The target was a bacterial zinc finger protein of the DksA/TraR C4 type, or possibly one domain of it. Its site was a helical surface with a hydrophobic middle and a rim of charged and polar side chains.

Target sequence: MDAAKIRQCEEKLLRRKDQIRAVLARIEKETRELTEERALDWLDQARDVSEVRLRDHLSEGYLDELEHIQMAFRRILAGGYGFCTACHEPIEARRLELFPATEFCSGCQATREALARAR

Starting design, a 78-residue minibinder: DSEERRKRMKERLPEELDELEDADEEVYEALSAIIDRNRESGGSDADLYELIKSELRERLPGLSDKQIRAIAFDIIWA

This is the structural model for those sequences.
């Protein structure tokens, strides 16, 4: 990839990282507000625990995405970005544009999803 | 002491790192000021990445683009 395309991919990854950081900060603030000691009866406490667990689940997904972004950026630096890690063929340009942190081409992604569903 | 300041900056700047023998105290101070200003203003990592790369190119013209990107990456992920 030429230097302009590398810079564009880096910018997309960092913009997504910034977006995720902002979302995680909001989730953390909301979780802190839910866990404040204003909920004195059991029903309110049960509802608050459920809302905290939902937010923890969402945070796990965003944290996983940050890790994928970091690894994609490392692939840019190392010169391996844009190649499917499963089949080693180039990843489709449109796929990289939509999902700059993807490890897999569309074919290998579909195969992995089909295998996960069959299990 | 300038050795002590350099040591503290080294904790913020992973290395590539020891290859900055040409980096004097002014380089470390400039990078530290950019990081502090960005964080105090709530600036983005995308902006910080570009600012660090620009400063490195200006102050250390001997660095390759790959070295510059690696240093800037390590700073924003620290």
């Amino acid at each position: 990839m030429d230097a302009a395309k590398i810079r564009q991919c880096e910018e997309k990854l960092l913009r997504r990282k910034d977006q995720i950081r902002a979302v995680l900060a909001r989730i953390e603030k909301e979780t802190r507000e839910l866990t404040e000691e204003r909920a004195l009866d059991w029903l309110d406490q049960a509802r608050d625990v459920s809302e905290v667990r939902l937010r923890d689940h969402l945070s796990e997904g965003y944290l996983d995405e940050l890790e994928h972004i970091q690894m994609a950026f490392r692939r840019i630096l190392a010169g391996g970005y844009g190649f499917c890690t499963a089949c080693h063929e180039p990843i489709e340009a449109r796929r990289l544009e939509l999902f700059p942190a993807t490890e897999f081409c569309s074919g290998c992604q579909a195969t992995r999803e089909a295998l996960a569903r069959a299990r | 002491d300038s050795e002590e300041r350099r040591k503290r900056m080294k904790e913020r700047l992973p290395e590539e790192l020891d290859e900055l023998e040409d980096a004097d105290e002014e380089v470390y101070e400039a990078l530290s000021a950019i990081i502090d200003r960005n964080r105090e203003s709530g600036g983005s990592d995308a902006d910080l990445y570009e600012l660090i790369k620009s400063e490195l190119r200006e102050r250390l013209p001997g660095l390759s683009d790959k070295q510059i990107r690696a240093i800037a990456f390590d700073i924003i992920w620290a």

Every structure and outcome here was computed, with each effect judged from a predicted interface and nothing measured in the lab. Each step mutated the template, the best design so far.

The first step combined Ser44Ala and Phe73Leu. The binder's Ser44, in a loop, grazed the target's Asp18, while its Phe73, on helix 5, lay against the target's Gln70, Phe73, Arg74 and Leu77. Predicted affinity was lower. Ala44 still grazed Asp18, but the leucine reached only the target's Phe73 and Leu77, and the binder's Tyr49 lost touch with that phenylalanine. New polar links, from binder Lys66 to the target's Leu77 backbone and binder Asp74 to target Arg74, apparently did not compensate, though neither mutation was tested alone.

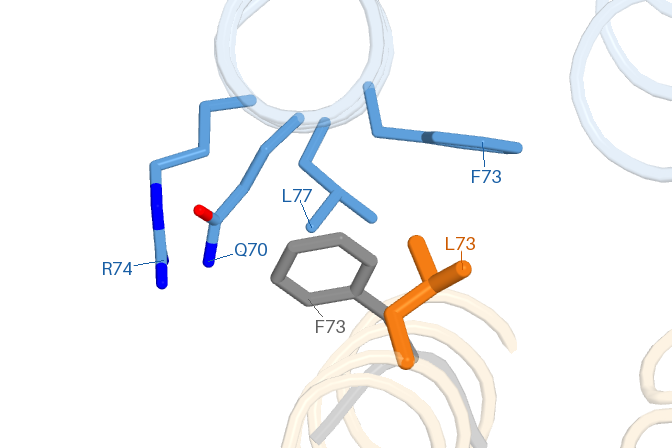
Phe73Leu near the target's Gln70, Phe73, Arg74 and Leu77, with the old side chain gray, the new one orange and target residues blue. The close-ups each come from a single predicted structure, whose polar contacts are dashed; only those that persist from model to model count as bonds in the text.

Lys66Ile changed a helix 5 residue that only brushed the target's Leu77. The modelled interaction got far weaker, and the binder could no longer be placed reliably. So faint a contact does not explain the loss.

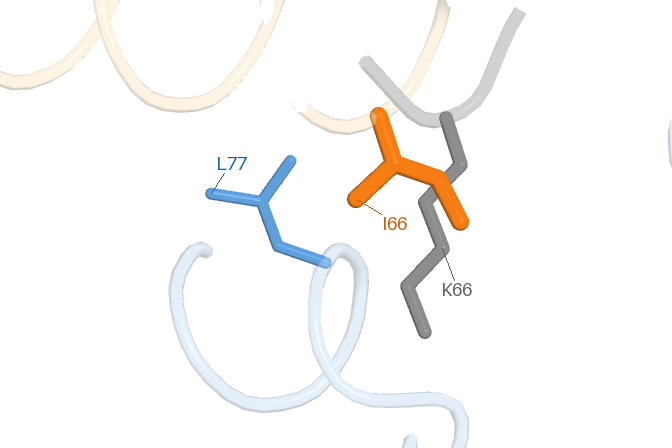
Lys66Ile beside the target's Leu77.

Phe73Asn replaced the binder ring that covered the target's Gln70, Phe73, Arg74 and Leu77. This was expected to hurt badly, and no trustworthy complex emerged. A small polar amide was probably a poor cover for so much nonpolar surface.

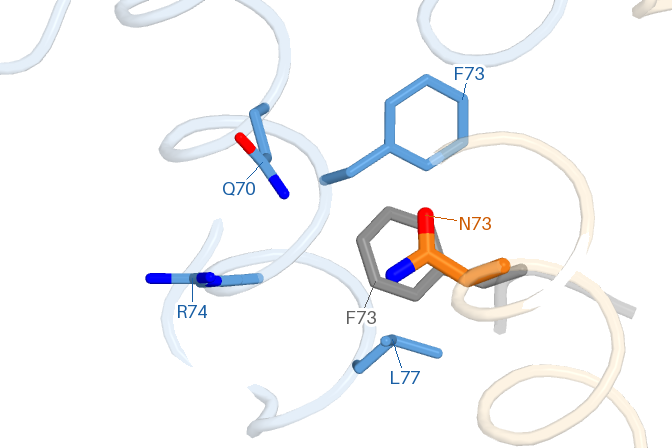
Phe73Asn with the target's Gln70, Phe73, Arg74 and Leu77.

Asp45Asn altered a helix 4 residue that formed salt bridges with the target's Lys17 and Arg21. It also made a backbone hydrogen bond to the target's Asp18, whose negative charge sat close to its own. Predicted affinity fell steeply, leaving the binding mode uncertain. Asparagine may have given up the salt bridges without offering a good fit in return.

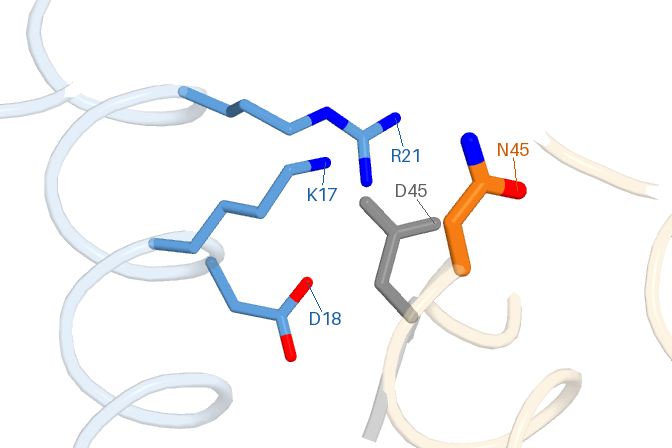
Asp45Asn, laid onto the earlier pose, with the target's Lys17, Asp18 and Arg21.

Ala70Ile and Trp77Arg came together on helix 5. Ala70 skimmed the target's Leu77, while Trp77 rested against the target's Lys17, Ile69 and Gln70 and hydrogen-bonded to that glutamine. The modelled interaction became much weaker, with no dependable placement. Trading a broad ring for a positive charge near Lys17 was a plausible cause, but the isoleucine may have contributed.

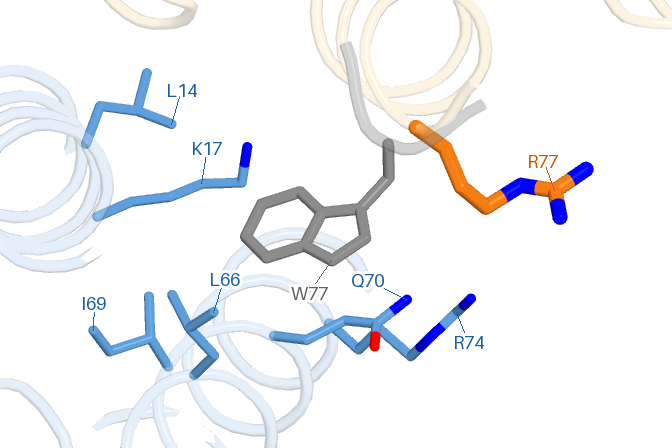
Trp77Arg, laid onto the earlier pose, with the target's Leu14, Lys17, Leu66, Ile69, Gln70 and Arg74.

The next step paired Ser44Gly, at the loop residue grazing the target's Asp18, with Ile76Tyr, at a helix 5 residue lightly touching the target's Leu14 and Lys17. Predicted affinity was far lower, and the complex was poorly defined. Tyrosine could have crowded the interface, or glycine could have loosened the loop.

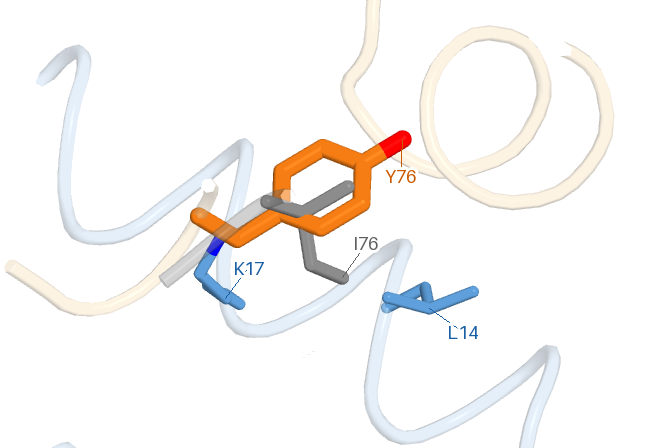
Ile76Tyr near the target's Leu14 and Lys17.

Tyr49Met removed a helix 4 ring that lay against the target's Glu10, Leu14 and Phe73 and hydrogen-bonded to Glu10. It was expected to hurt severely, and no convincing arrangement was found. Methionine is hydrophobic, but it presumably could replace neither the flat ring nor its hydroxyl.

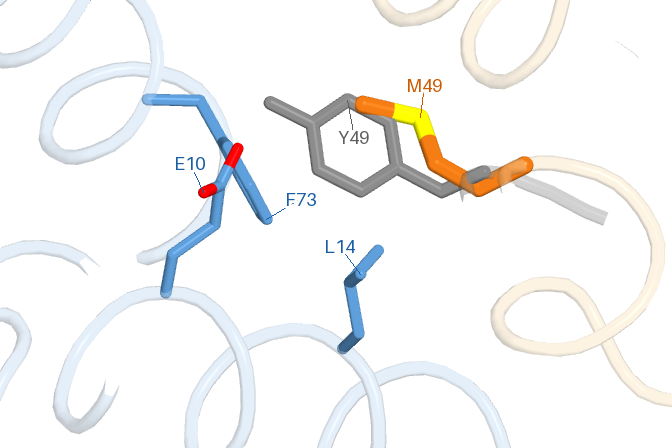
Tyr49Met with the target's Glu10, Leu14 and Phe73.

Ala70Leu enlarged the binder residue that skimmed the target's Leu77. The modelled interaction got weaker. Leucine made no better contact, and the binder's neighbouring Arg69 lost its salt bridge to the target's Glu10, suggesting that the bulk disturbed a useful pairing.

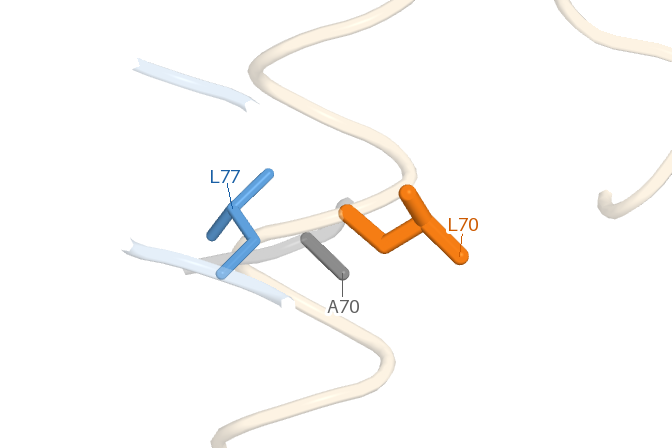
Ala70Leu beside the target's Leu77.

Asp22Glu lengthened a binder loop residue with no consistent target contact. Predicted affinity was essentially unchanged, and the template stayed as it was. The glutamate made no lasting contact either, as one might expect away from the interface.

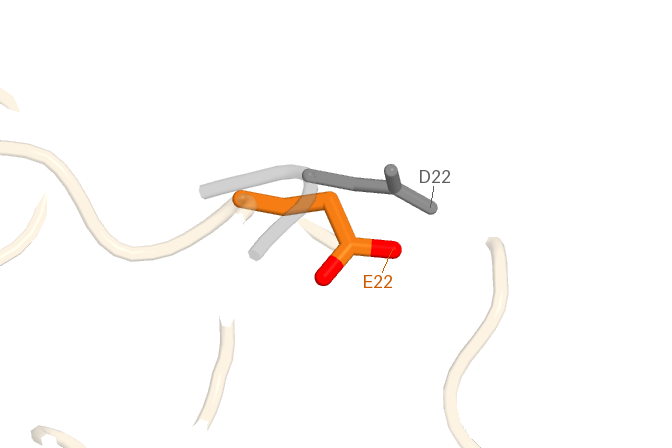
Asp22Glu, with no target residue close enough to draw.

Tyr49Phe took the hydroxyl off the ring that bonded to the target's Glu10 and lay against its Leu14 and Phe73. Predicted affinity dropped. The phenylalanine kept only a marginal contact with Glu10, so the hydrogen bond may have helped seat the ring.

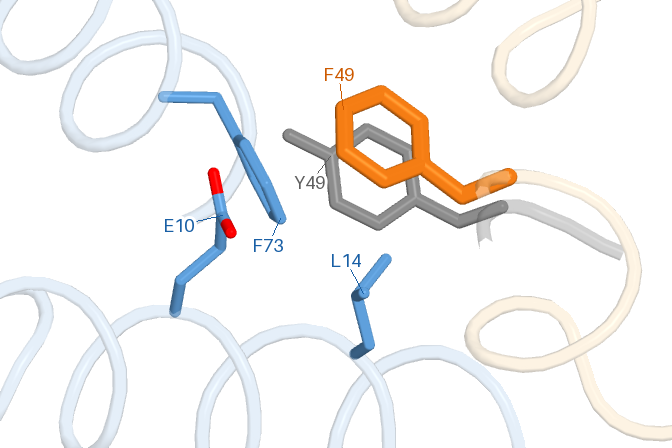
Tyr49Phe with the target's Glu10, Leu14 and Phe73.

Ile76Val trimmed a methyl group from the binder residue lightly touching the target's Leu14 and Lys17. The modelled interaction got stronger, and this variant became the template. Valine touched the same residues just as lightly, so the contacts do not explain the gain, though a smaller side chain may have let the helix settle better.

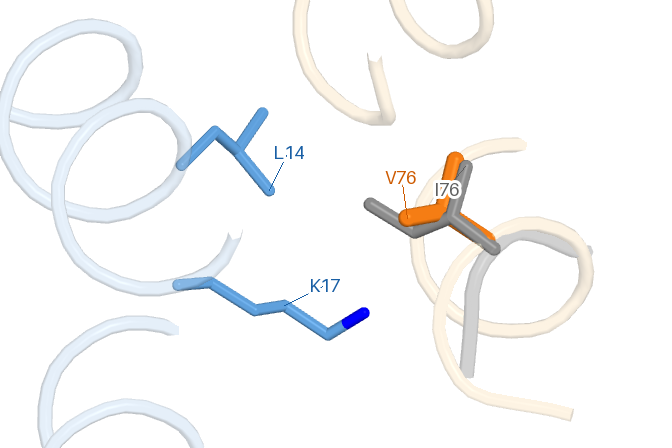
Ile76Val near the target's Leu14 and Lys17.

In this template, the binder's Asp45 paired with the target's Lys17 and kept its backbone hydrogen bond to the target's Asp18. The mutation Asp45His was expected to hurt greatly, and the binder's position became uncertain. The imidazole was perhaps too bulky, and it could not replace the salt bridge.

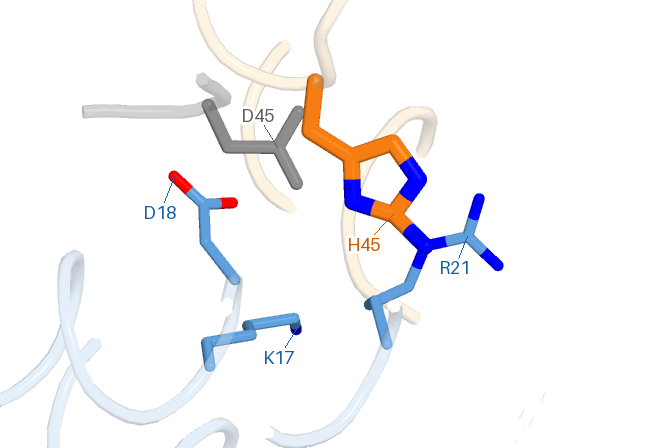
Asp45His with the target's Lys17, Asp18 and Arg21.

Tyr49Phe was then tried on the Val76 template, where the tyrosine still bonded to the target's Glu10 and met its Leu14 and Phe73. Predicted affinity was again lower. This time the ring kept its hydrophobic partners, and binder Asp74 gained a salt bridge to target Arg74, but the Glu10 contact vanished. That pointed more directly to the hydroxyl's value.

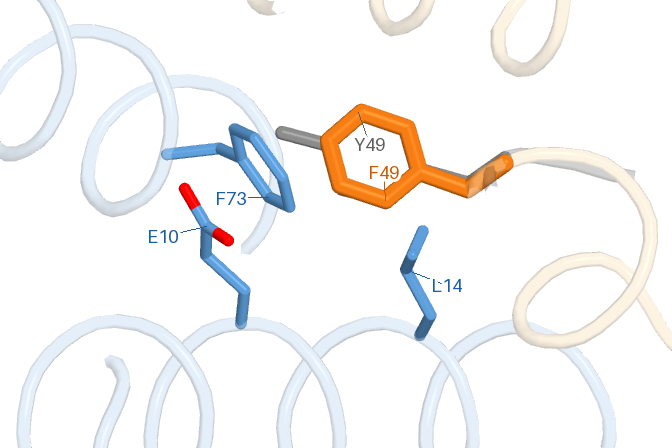
Tyr49Phe on the Val76 template, with the target's Glu10, Leu14 and Phe73.

Asp45Glu and Lys53Leu changed helix 4 together. Asp45 had been bonded to the target's Lys17 and Asp18, while Lys53 just reached the target's Glu10. The modelled interaction got much weaker, without a credible binding mode. Keeping the negative charge at 45 was not enough here, although either the added length or the loss of lysine near Glu10 could have been responsible.

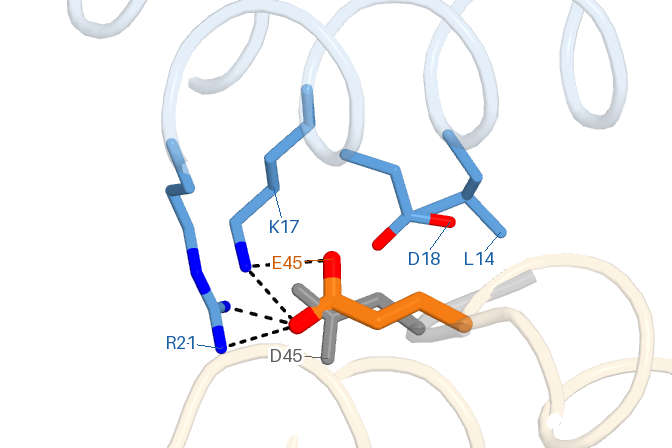
Asp45Glu with the target's Leu14, Lys17, Asp18 and Arg21.

Asp45Trp put the largest side chain in place of the aspartate beside the target's Lys17 and Asp18. Predicted affinity was far lower. The binder shifted, with Trp45 lying against the target's Glu10, Leu14, Phe73 and Leu77 and making a backbone hydrogen bond to Glu10. The binder's Tyr49 moved to Leu77 and lost Glu10, its Ala46 lost Asp18, and its Trp77 gained backbone hydrogen bonds to the target's Lys17 and Arg21. The new ring seemed to have taken over the tyrosine's patch at the expense of the original fit.

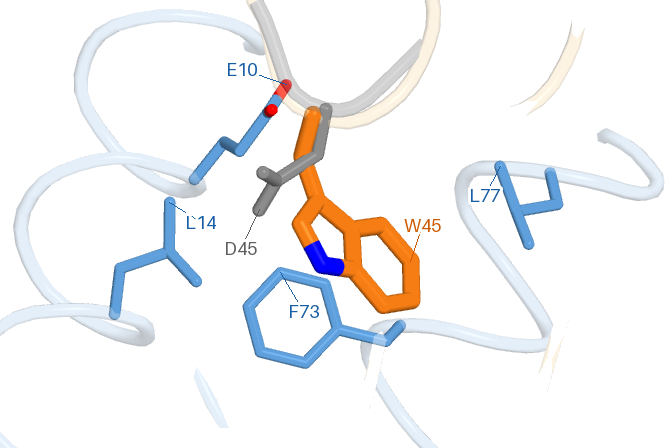
Asp45Trp, with the old binder laid onto the new pose, and the target's Glu10, Leu14, Phe73 and Leu77.

Ala46Val enlarged a helix 4 residue whose contact in this template was a backbone hydrogen bond to the target's Asp18. The mutation was expected to help, and it was carried forward. Valine kept that bond and nestled against the target's Leu14 and Arg15, probably filling space that alanine had left open.

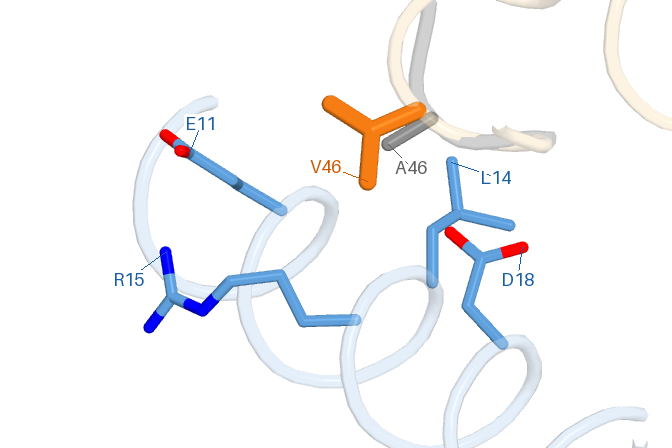
Ala46Val with the target's Glu11, Leu14, Arg15 and Asp18.

Phe73Leu returned, now with Val76Leu. The binder's Phe73 spanned the target's Gln70, Phe73, Arg74 and Leu77, while Val76 brushed the target's Leu14 and Lys17. The modelled interaction weakened sharply. Leu73 again lost Gln70 and Arg74, and although Leu76 made a backbone hydrogen bond to Lys17, the binder's Val46 lost its bond to Asp18 and its Tyr49 left the target's Phe73. A smaller residue at 73 and a larger one at 76 may both have unsettled the packing.

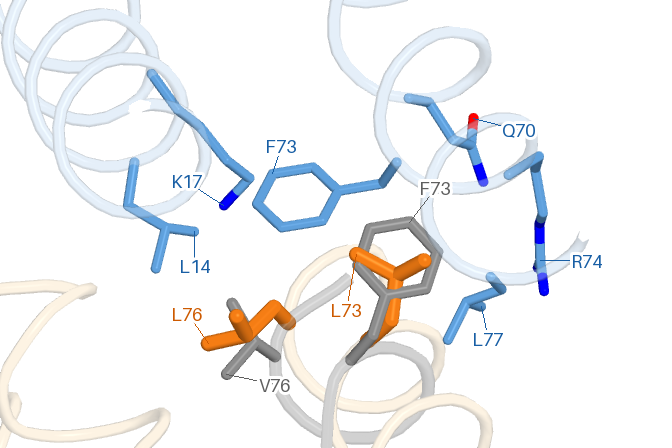
Phe73Leu and Val76Leu with the target's Leu14, Lys17, Gln70, Phe73, Arg74 and Leu77.

Ser41Ala and Asp45Ser were introduced together. Ser41, on helix 3, had no regular target contact. Asp45 formed salt bridges with the target's Lys17 and Arg21 and pressed against the like-charged Asp18, to which it made a backbone hydrogen bond. Predicted affinity was higher, and both mutations entered the template. Ala41 stayed out of contact, while Ser45 touched the target's Leu14, hydrogen-bonded to Lys17 and Asp18, and kept the backbone bond.

The neighbours adjusted too. The binder's Val46 traded the target's Arg15 and Asp18 for Glu11, its Phe73 traded Leu77 for Leu14, and its Glu50 came near the like-charged Glu11. Serine may have relieved repulsion from Asp18 while being small enough to fit where asparagine, also neutral, had not. Its effect was never separated from that of Ala41, however.

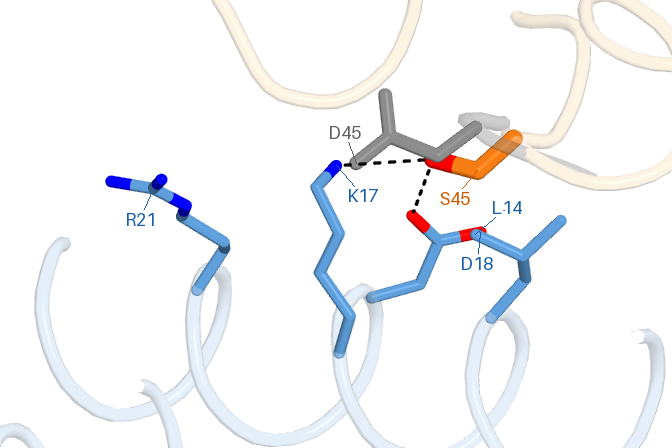
Asp45Ser with the target's Leu14, Lys17, Asp18 and Arg21.

Phe73Ile replaced the binder ring that now sat against the target's Leu14, Gln70 and Phe73. This was expected to hurt. Isoleucine reached only the target's Phe73, which the binder's Tyr49 no longer touched, and a regained hydrogen bond from binder Trp77 to target Gln70 did not make up for it. A branched aliphatic side chain apparently could not cover the same surface as the ring.

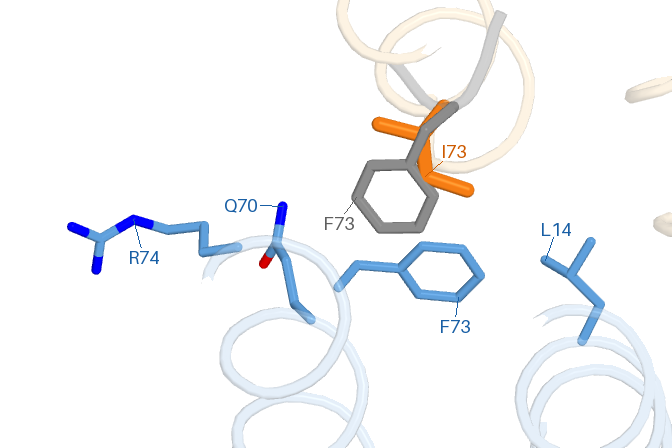
Phe73Ile with the target's Leu14, Gln70, Phe73 and Arg74.

The best design overall carried Ser41Ala, Asp45Ser, Ala46Val and Ile76Val. Its predicted affinity was far higher than that of the start, and its interface was modelled with confidence.

Final design: DSEERRKRMKERLPEELDELEDADEEVYEALSAIIDRNREAGGSSVDLYELIKSELRERLPGLSDKQIRAIAFDIVWA

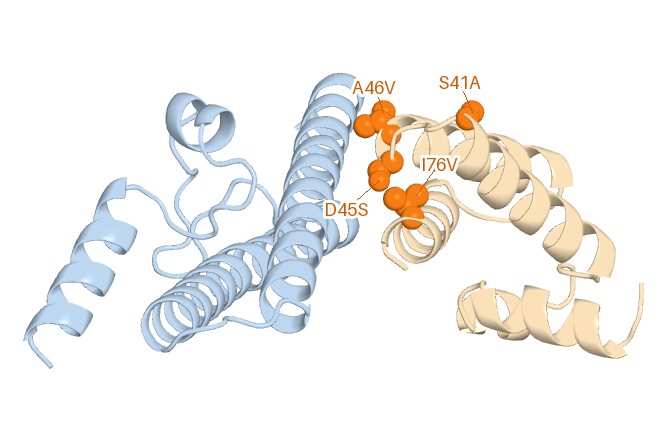
The final complex, with the target pale blue, the binder pale orange and the side chains that differ from the start as orange spheres.

For this target, the predictions favored aromatic rings over the hydrophobic middle. That meant tyrosine at binder position 49, with its hydroxyl on the target's Glu10, and phenylalanine at 73, against the target's Leu14, Gln70 and Phe73. The binder's Trp77 covered the target's Lys17, Leu66, Ile69 and Gln70, though it was only replaced as part of a pair. At the rim, the binder's Arg69 and Asp74, never mutated, formed salt bridges with the target's Glu10 and Arg74.

Around these anchors, the predictions favored compact side chains: valine at 46 and 76, alanine at 70, and serine at 45, alongside Ala41, to hydrogen-bond with the target's Lys17 and Asp18. They argued against asparagine or bulky residues at 45, added bulk at 70 or 76, losing the rings at 49 and 73, and replacing the binder's Lys66 with isoleucine, however marginal its contact looked.